# Antibody Fv variants against the transcriptional regulator SoxS

Target, SoxS from Pseudomonadota: MHDEIIHALTDWIDSNLDKTLSIDDVAARSGYSKWHLQRMFRAVTKQTLGNYIRERRLTLAAKELRQTQRPVFDIAMQYGYDSQQTFSRVFRRQFSQTPTAWRNTMRRQQKRPLYFDCSEFPSAVSTNG

Starting Fv: VH: QVQLQESGPGLVKPSETLSLTCTVSGFTSELDSWHWVRQAPGKGLEWLGVIYFYGFTLYNTPFTSRLTISVDTSKNQFSLKLSSVTAADTAVYYCARGYLTPLDHWGQGTLVTVSS VL: EIVLTQSPDFQSVTPKEKVTITCRASQSVDDDLHWYQQKPDQSPKLLIKHASTLESGIPSRFSGSGSGTDFTLTINSLEAEDAATYYCQQSFNGIQTFGQGTKLEIK

Predicted complex (target, then binder):
Amino acid sequence: MHDEIIHALTDWIDSNLDKTLSIDDVAARSGYSKWHLQRMFRAVTKQTLGNYIRERRLTLAAKELRQTQRPVFDIAMQYGYDSQQTFSRVFRRQFSQTPTAWRNTMRRQQKRPLYFDCSEFPSAVSTNG
Amino acid sequence: QVQLQESGPGLVKPSETLSLTCTVSGFTSELDSWHWVRQAPGKGLEWLGVIYFYGFTLYNTPFTSRLTISVDTSKNQFSLKLSSVTAADTAVYYCARGYLTPLDHWGQGTLVTVSS
Amino acid sequence: EIVLTQSPDFQSVTPKEKVTITCRASQSVDDDLHWYQQKPDQSPKLLIKHASTLESGIPSRFSGSGSGTDFTLTINSLEAEDAATYYCQQSFNGIQTFGQGTKLEIK
Repeated sequence: MHDEIIHALTDWIDSNLDKTLSIDDVAARSGYSKWHLQRMFRAVTKQTLGNYIRERRLTLAAKELRQTQRPVFDIAMQYGYDSQQTFSRVFRRQFSQTPTAWRNTMRRQQKRPLYFDCSEFPSAVSTNG
Repeated sequence: QVQLQESGPGLVKPSETLSLTCTVSGFTSELDSWHWVRQAPGKGLEWLGVIYFYGFTLYNTPFTSRLTISVDTSKNQFSLKLSSVTAADTAVYYCARGYLTPLDHWGQGTLVTVSS
Repeated sequence: EIVLTQSPDFQSVTPKEKVTITCRASQSVDDDLHWYQQKPDQSPKLLIKHASTLESGIPSRFSGSGSGTDFTLTINSLEAEDAATYYCQQSFNGIQTFGQGTKLEIK
């Protein structure tokens, strides 16, 4: 029961990553208090809501950097970052490279995405999730 | 929590290819990075390289011509191949997970000796 | 390549004392500097991430500070179990590197 609610919520989050996604905004969409939402979300996904949003933004930004020539500024704004500088710092903390360096290296290597999929997000849990 | 276990031959002949596999279990994220680090006997840690999401790899400069890191998602494994080995490649080899770049989980390490 | 130089290479220390280990980077690494402990015959263990953030489960006697090129690991009241080799590592710009290590022994 809660699984379906959380999965519908993650679908909505993924479609709204360009917006400010505070816990209050997400809680309003879900119909639960933010405290109950955080407990349900962690129980189903095994991670915090904030971490889910961060990881989705970075994953989709990295994909778009590989697949398009869009300016880094535009990608940063599309995924809800306040500035290209903030996006670049967060991105480098995740990937150890700036967005521009990441784009150039990925194209030189020309590799396909490494993901397995029967779902729309990565498997965050191996056995108990 | 993530668990990592290295496996592969402990003895490799000079000029051949050293090949190791790291089996990953437990909770993982699409954004995790997968690293190889080695430590020659009595020496410090040496970072070899990393494989990221979408197959992006980075190799430490001395190894760019000899090192290949790859992943097999169907087996939850990533691998190291180091070609043309010499006695200088004798070391304990560790696999590790990176999350937000620090290496927060490590395998137990496996000693690989390069000798005739 | 970003070179990390630790100091000292070796230190013999008395329990309960404050110990300071430094790591100097050849160029700025912002706060992308991490500290590891390695006890004999064990895998390295993350202590401090991003210069100053204590990893979960690490005793509060460990702390880190610094940014840019100069970083410090501090053990405020050394315990016997802290005898180990300590490494700094940077993750700033692609290729990652470790410092040469600092070995702490108990007097």

The site on SoxS comprised a helical stretch around Glu55 and Thr59, another from Arg92 to Phe95, the adjoining Ser96 and Gln97, and a patch around Trp102. VH covered most of it and reached the C-terminal region, while VL met Arg92, Arg93 and Ser96.

All structures and binding outcomes here were computed, not measured. Binder residues are marked VH or VL, and unmarked residues belong to SoxS. Numbering is sequential along each chain and follows no antibody scheme. Each candidate was built on the template, the best design up to that point.

## VH Y54S and VH L100V

VH Tyr54 lay against Lys63, and VH Leu100 against Arg54, Arg93 and Gln94. Upon these changes, the complex was predicted to form about as readily, and the template stayed. The serine only grazed Phe121, and the valine kept just Arg93. New hydrogen bonds from VL to Arg92 and Ser96 may have offset the lost packing.

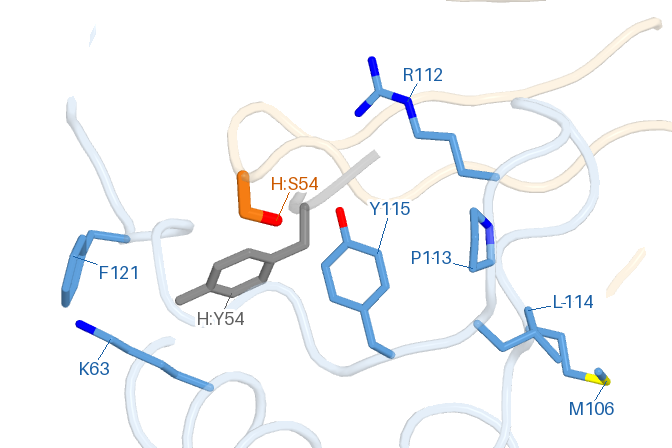
VH Y54S, with the old side chain in gray, the new one in orange, and SoxS residues including Lys63 and Phe121 in blue. Only one of the repeated predictions is pictured each time, with dashes for its possible hydrogen bonds; the text follows the consensus of the predictions, so the two can differ.

## VH F56Y and VL F92Q

VH Phe56 touched Gln97, Trp102, Thr105 and Met106, and VL Phe92 rested on Arg92. Checked in silico, the pair looked like a downgrade and was dropped. The pose shifted, the tyrosine kept only Gln97, and the glutamine found no steady partner. Lost packing around Trp102 was a plausible cause, though either change could have contributed.

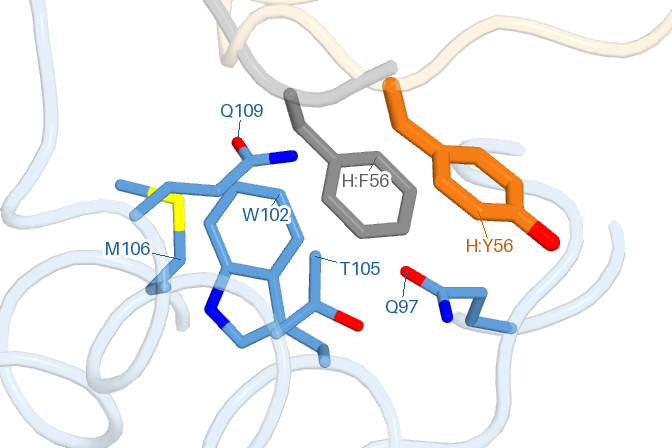
VH F56Y beside SoxS Gln97, Trp102, Thr105 and Met106.

## VH F56I and VH L58V

VH Phe56 lay on the Trp102 patch, and VH Leu58 shared its contact with Gln97. For this variant, predicted binding improved, and it became the template. The isoleucine met Arg66, Trp102 and Thr105, while the valine only brushed Gln97. VH Phe53 gained Ala62 and Trp102, suggesting that smaller side chains let CDR-H2 settle differently against the helices.

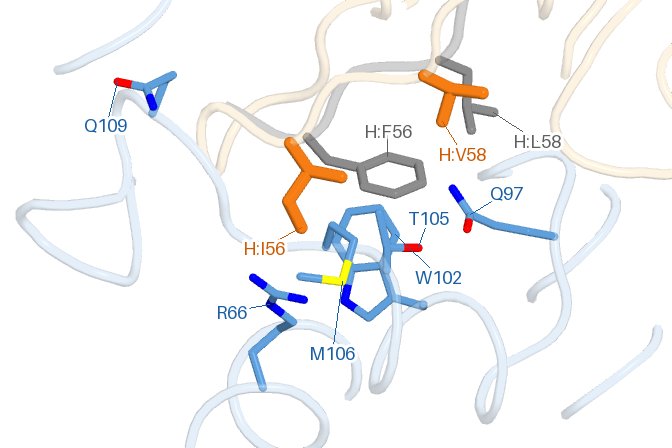
VH F56I and VH L58V near SoxS Arg66, Gln97, Trp102 and Thr105.

## VL D31E and VL S91L

VL Asp31 formed a salt bridge with Arg93, and VL Ser91 had a backbone hydrogen bond with Ser96. Relative to the template, modelled binding deteriorated, so neither change was kept. The glutamate lost the bridge despite its equal charge, and the leucine touched Ser96 without bonding. Both side chains may have been too long for these polar contacts.

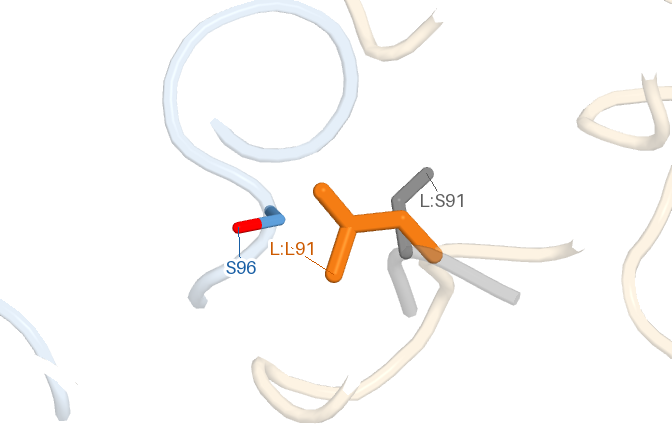
VL S91L next to SoxS Ser96.

## VL D31F and VL S91Q

The same VL partners of Arg93 and Ser96 became phenylalanine and glutamine. This binder was a weaker predicted hit than the template and was set aside. The glutamine preserved the bond to Ser96, but the phenylalanine made no lasting contact. Loss of the Arg93 salt bridge, shared with the previous candidate, was a likely contributor.

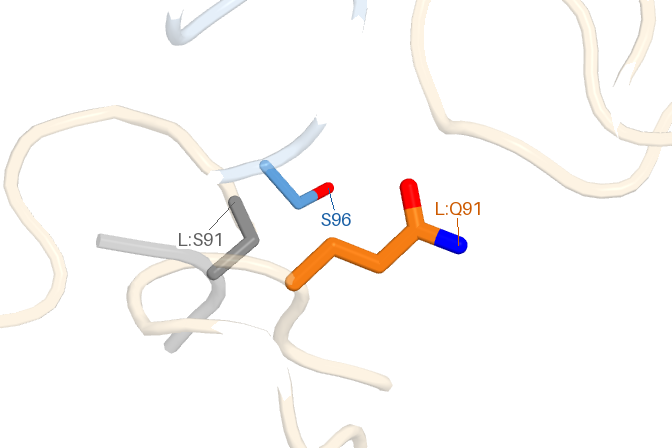
VL S91Q next to SoxS Ser96.

## VH G55L and VH I56Y

VH Gly55 skimmed Gln109 and Gln110, and VH Ile56 sat against Arg66, Trp102 and Thr105. Upon these changes, the modelled complex formed less readily, and the template stood. The leucine added little. The tyrosine hydrogen-bonded to Gln97 and reached Met106 but left Arg66, so a ring here seemed to restore the less favorable starting arrangement.

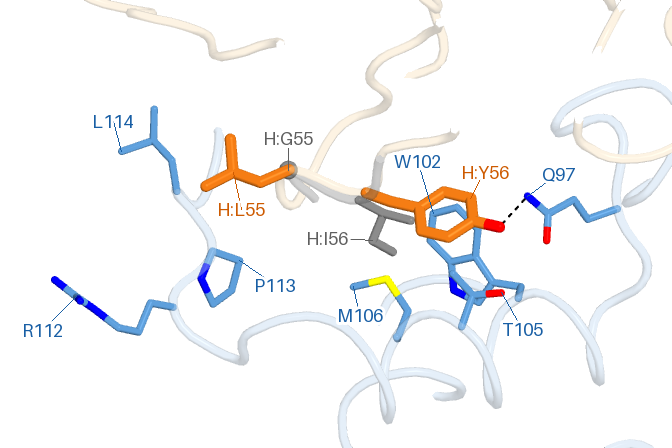
VH I56Y and VH G55L with SoxS Gln97, Trp102, Met106 and Leu114.

## VH E30F and VL F92L

VH Glu30 leaned on Thr59, and VL Phe92 on Arg92. Checked in silico, the candidate looked like a large downgrade and was discarded. No reliable pose emerged, so contacts could not explain the result or assign it to either change.

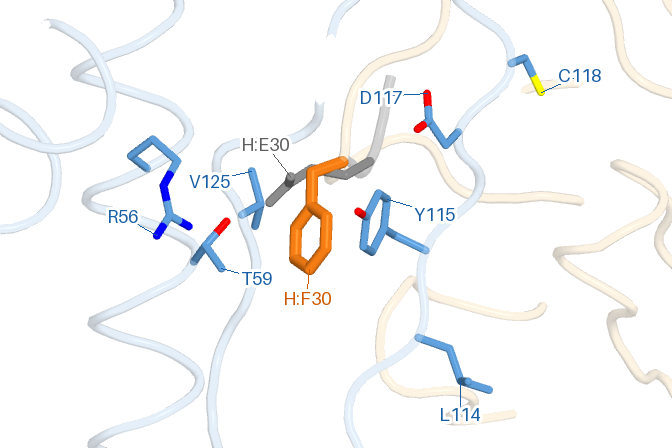
VH E30F with SoxS Arg56, Thr59 and Tyr115.

## VH Y54T and VH L100Q

In the template, VH Tyr54 touched Lys63 and Phe116, and VH Leu100 touched Arg93 and Gln94. For this variant, binding was predicted to improve, and both changes were carried forward. The threonine lay against Trp102, the glutamine met Arg54, and VH Leu31 regained Leu58. A compact residue may have fitted better beside Trp102, and an amide may have suited the polar surroundings of CDR-H3, but the effects were not separated.

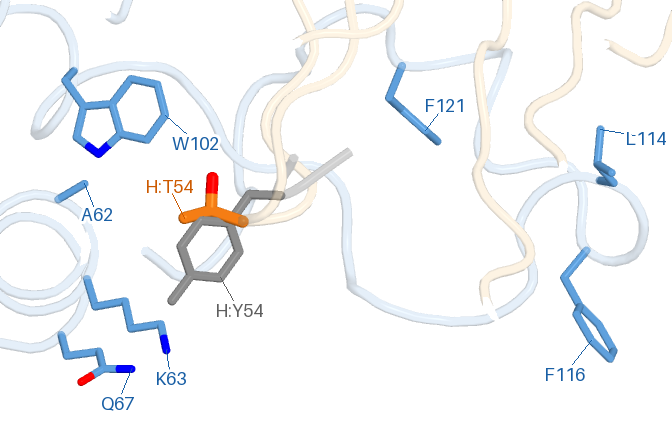
VH Y54T among SoxS Lys63, Trp102 and Phe116.

## VH T57V and VL G94S

VH Thr57 made glancing contact with Thr105 and Arg108, and VL Gly94 bonded to Ser96 through its backbone. Relative to the template, computed binding was essentially unchanged, and the pair was not adopted. The valine reached Arg107, and the serine touched Gln97. The bond between the VL and Ser96 backbones survived, which may explain the tolerance.

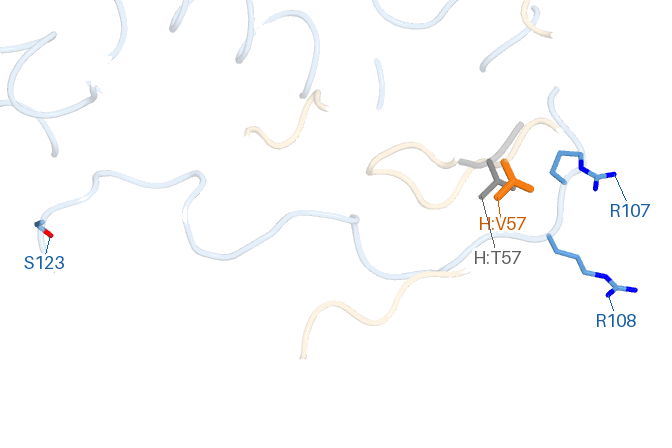
VH T57V near SoxS Arg107 and Arg108.

## VH Y59F and VH Q100N

VH Tyr59 scarcely reached Arg108, while VH Gln100 rested on Arg54. This binder was a comparable hit in the prediction, and the template remained. The phenylalanine stayed peripheral. The asparagine hydrogen-bonded to Arg54 and touched Arg93, so the shorter amide apparently served about as well.

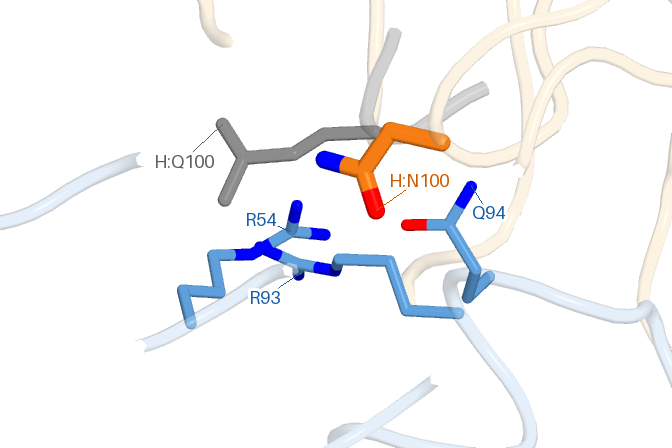
VH Q100N with SoxS Arg54, Arg93 and Gln94.

## VL F92Y and VL N93D

VL Phe92 held Arg92 through packing and a backbone hydrogen bond, and VL Asn93 grazed Ser96. Upon these changes, the complex was expected to form as readily, leaving the template in place. The tyrosine reproduced the hold on Arg92. The aspartate formed no salt bridge, so its charge probably added little.

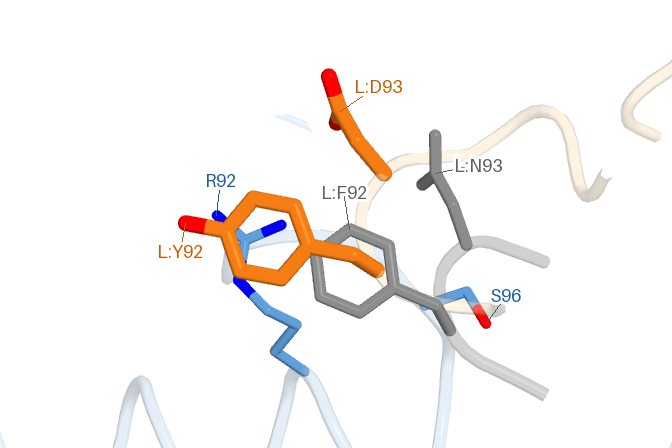
VL F92Y and VL N93D beside SoxS Arg92 and Ser96.

## VH I56V and VH T101G

VH Ile56 contacted Arg66, Trp102 and Thr105, and VH Thr101 pressed on Ser96. Checked in silico, the pair looked like an upgrade and became the template. The valine kept the same partners, while the glycine merely brushed Arg93. VH Gln100 gained Arg93, and VL Gln96 bonded to Ser96 as VL Gly94 gave up a bond there. Removing the threonine side chain may have made room around Ser96, although the valine could also have helped.

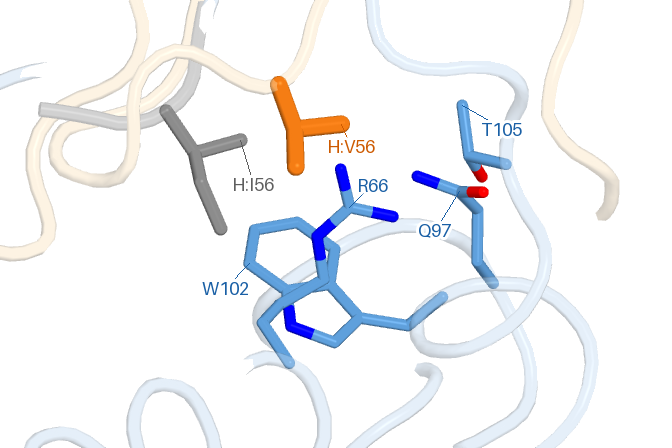
VH I56V with SoxS Arg66, Trp102 and Thr105.

## VH T28R and VL F92Q

VH Thr28 hydrogen-bonded to the Phe116 backbone, and VL Phe92 still held Arg92. For this variant, predicted binding stayed about level, and the template was retained. The new arginine lay along Phe116 and Cys118, and the glutamine kept the Arg92 contacts and added a hydrogen bond. These gains may have balanced the lost bonds from VH Thr28 to Phe116 and from VH Leu31 to Gln94.

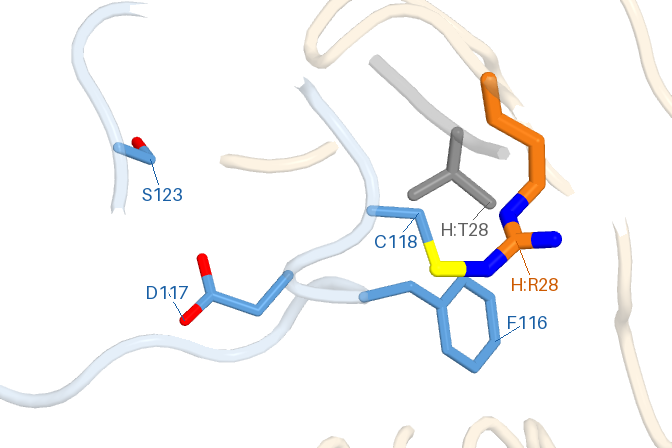
VH T28R near SoxS Phe116, Asp117 and Cys118.

## VH T28Y and VH V56W

VH Thr28 bonded to Phe116, and VH Val56 nestled among Arg66, Trp102 and Thr105. Relative to the template, modelled binding deteriorated, and the candidate was dropped. The tyrosine had no stable partner. The tryptophan touched Ala62 and Trp102 but left Arg66 and Thr105, and VH Phe53 lost Ala62, suggesting that the large ring crowded its neighbor.

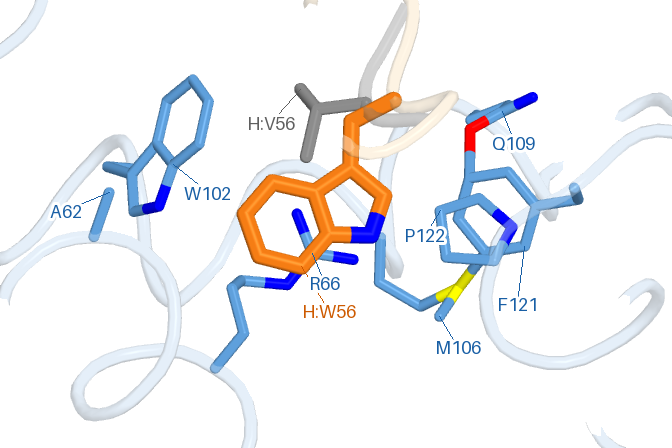
VH V56W, with the old binder laid onto the new pose, near SoxS Ala62, Arg66 and Trp102.

## VH E30P and VH G55D

VH Glu30 now formed a salt bridge with Arg56 and touched Tyr115, while VH Gly55 had no regular contact. This binder was a comparable predicted hit and did not replace the template. The proline met Pro122, and the aspartate skimmed Arg112 and Leu114. New salt bridges from VL Asp30 and VL Asp32 to Arg92 may have compensated for the lost one.

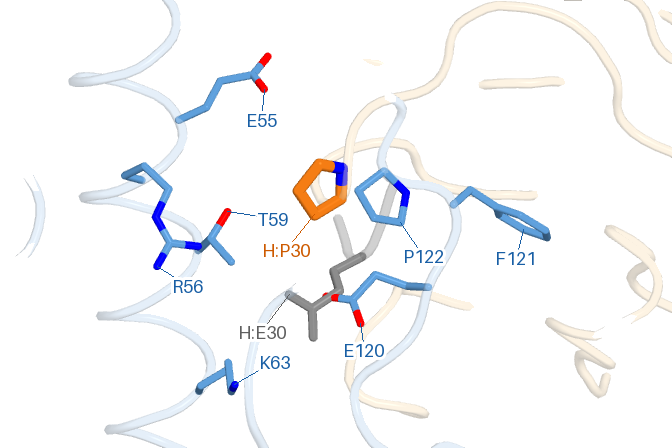
VH E30P with SoxS Arg56, Thr59 and Pro122.

## VH L31M and VH G101A

VH Leu31 sat among Glu55, Leu58, Thr59, Gln94 and Phe95, and VH Gly101 lay just within reach of Arg93. Upon these changes, the complex was predicted to form less readily, and neither was kept. The methionine retained the same partners, and the alanine grazed Arg93, Gln94 and Ser96. However, VH Ser29 lost its bond to Glu55 and VH Gln100 lost Arg93, so either replacement may have nudged its neighbors out of place.

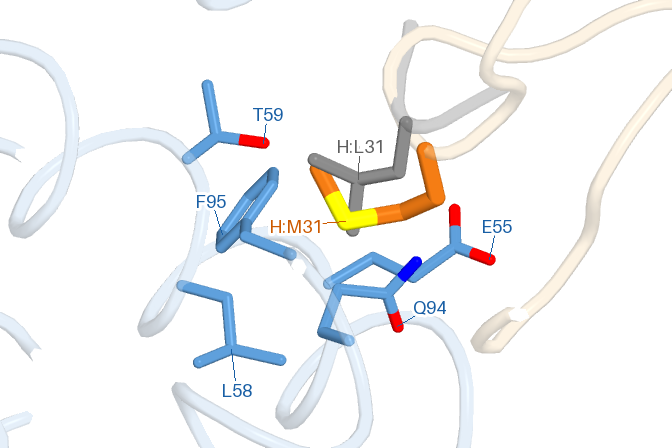
VH L31M among SoxS Glu55, Leu58, Thr59, Gln94 and Phe95.

## VH E30V and VL G94L

VH Glu30 engaged Arg56 and Tyr115, and the VL Gly94 backbone bonded to that of Ser96. Checked in silico, the pair looked like a downgrade and was not kept. The valine touched only Thr59, while the leucine preserved the backbone bond and reached Gln97. Losing the Arg56 salt bridge with no replacement was a plausible cause, though the leucine's bulk could also have mattered.

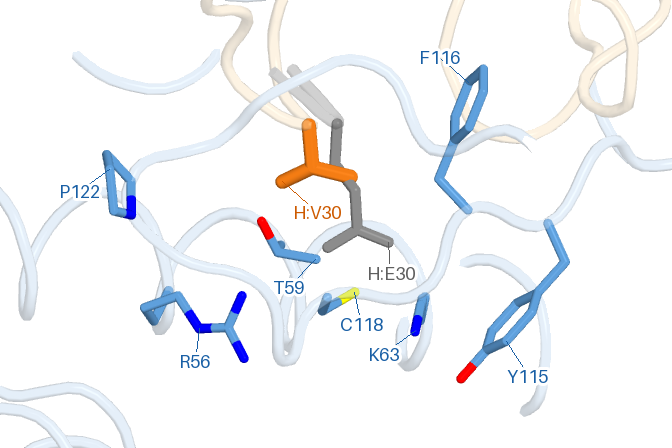
VH E30V near SoxS Arg56, Thr59 and Tyr115.

## VH Y54T, F56V, L58V, L100Q and T101G together

The best design overall was the template established by VH I56V and VH T101G: VH: QVQLQESGPGLVKPSETLSLTCTVSGFTSELDSWHWVRQAPGKGLEWLGVIYFTGVTVYNTPFTSRLTISVDTSKNQFSLKLSSVTAADTAVYYCARGYQGPLDHWGQGTLVTVSS VL: EIVLTQSPDFQSVTPKEKVTITCRASQSVDDDLHWYQQKPDQSPKLLIKHASTLESGIPSRFSGSGSGTDFTLTINSLEAEDAATYYCQQSFNGIQTFGQGTKLEIK

It was predicted to bind far better than the start, with moderate confidence in the modelled interface. Its VL sequence was unchanged.

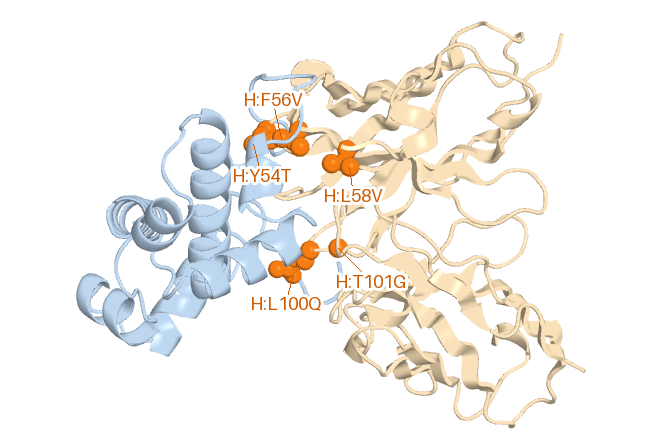
The whole final complex, with SoxS in pale blue, the binder in pale orange and side chains that differ from the start as orange spheres.

## What SoxS wants from a binder

The predictions favored a hydrophobic center, with VH Leu31 against Leu58 and Phe95, VH Tyr52 on Phe95 and Trp102, and VH Phe53 along Thr59, Ala62 and Lys63. Nearby, VH Trp34, VH Ile51 and framework residues such as VH Val71 received Leu114 and Phe116. Beside Trp102, the favored designs had compact, branched side chains: threonine at VH 54 and valine or isoleucine at VH 56.

The surrounding contacts were largely polar. VH Ser29 and VH Tyr99 bonded to Glu55, and VH Glu30 paired with Arg56. VL Asp31 and VL Asp32 met the charge of Arg93, with an amide at VH 100 alongside. Around Ser96, the predictions favored small residues, namely serine at VL 91, glycine or serine at VL 94 and glycine at VH 101. VL 92 was more permissive, accepting phenylalanine, tyrosine or glutamine where contact with Arg92 survived.

The predictions argued against aromatic rings at VH 56, replacing VL Asp31 while enlarging VL Ser91, and combining VH L31M with VH G101A. Candidates with phenylalanine or valine at VH 30 also fared worse, although one with proline held level. Because every candidate carried two changes, each single-position preference remained an inference, best supported at VH 56.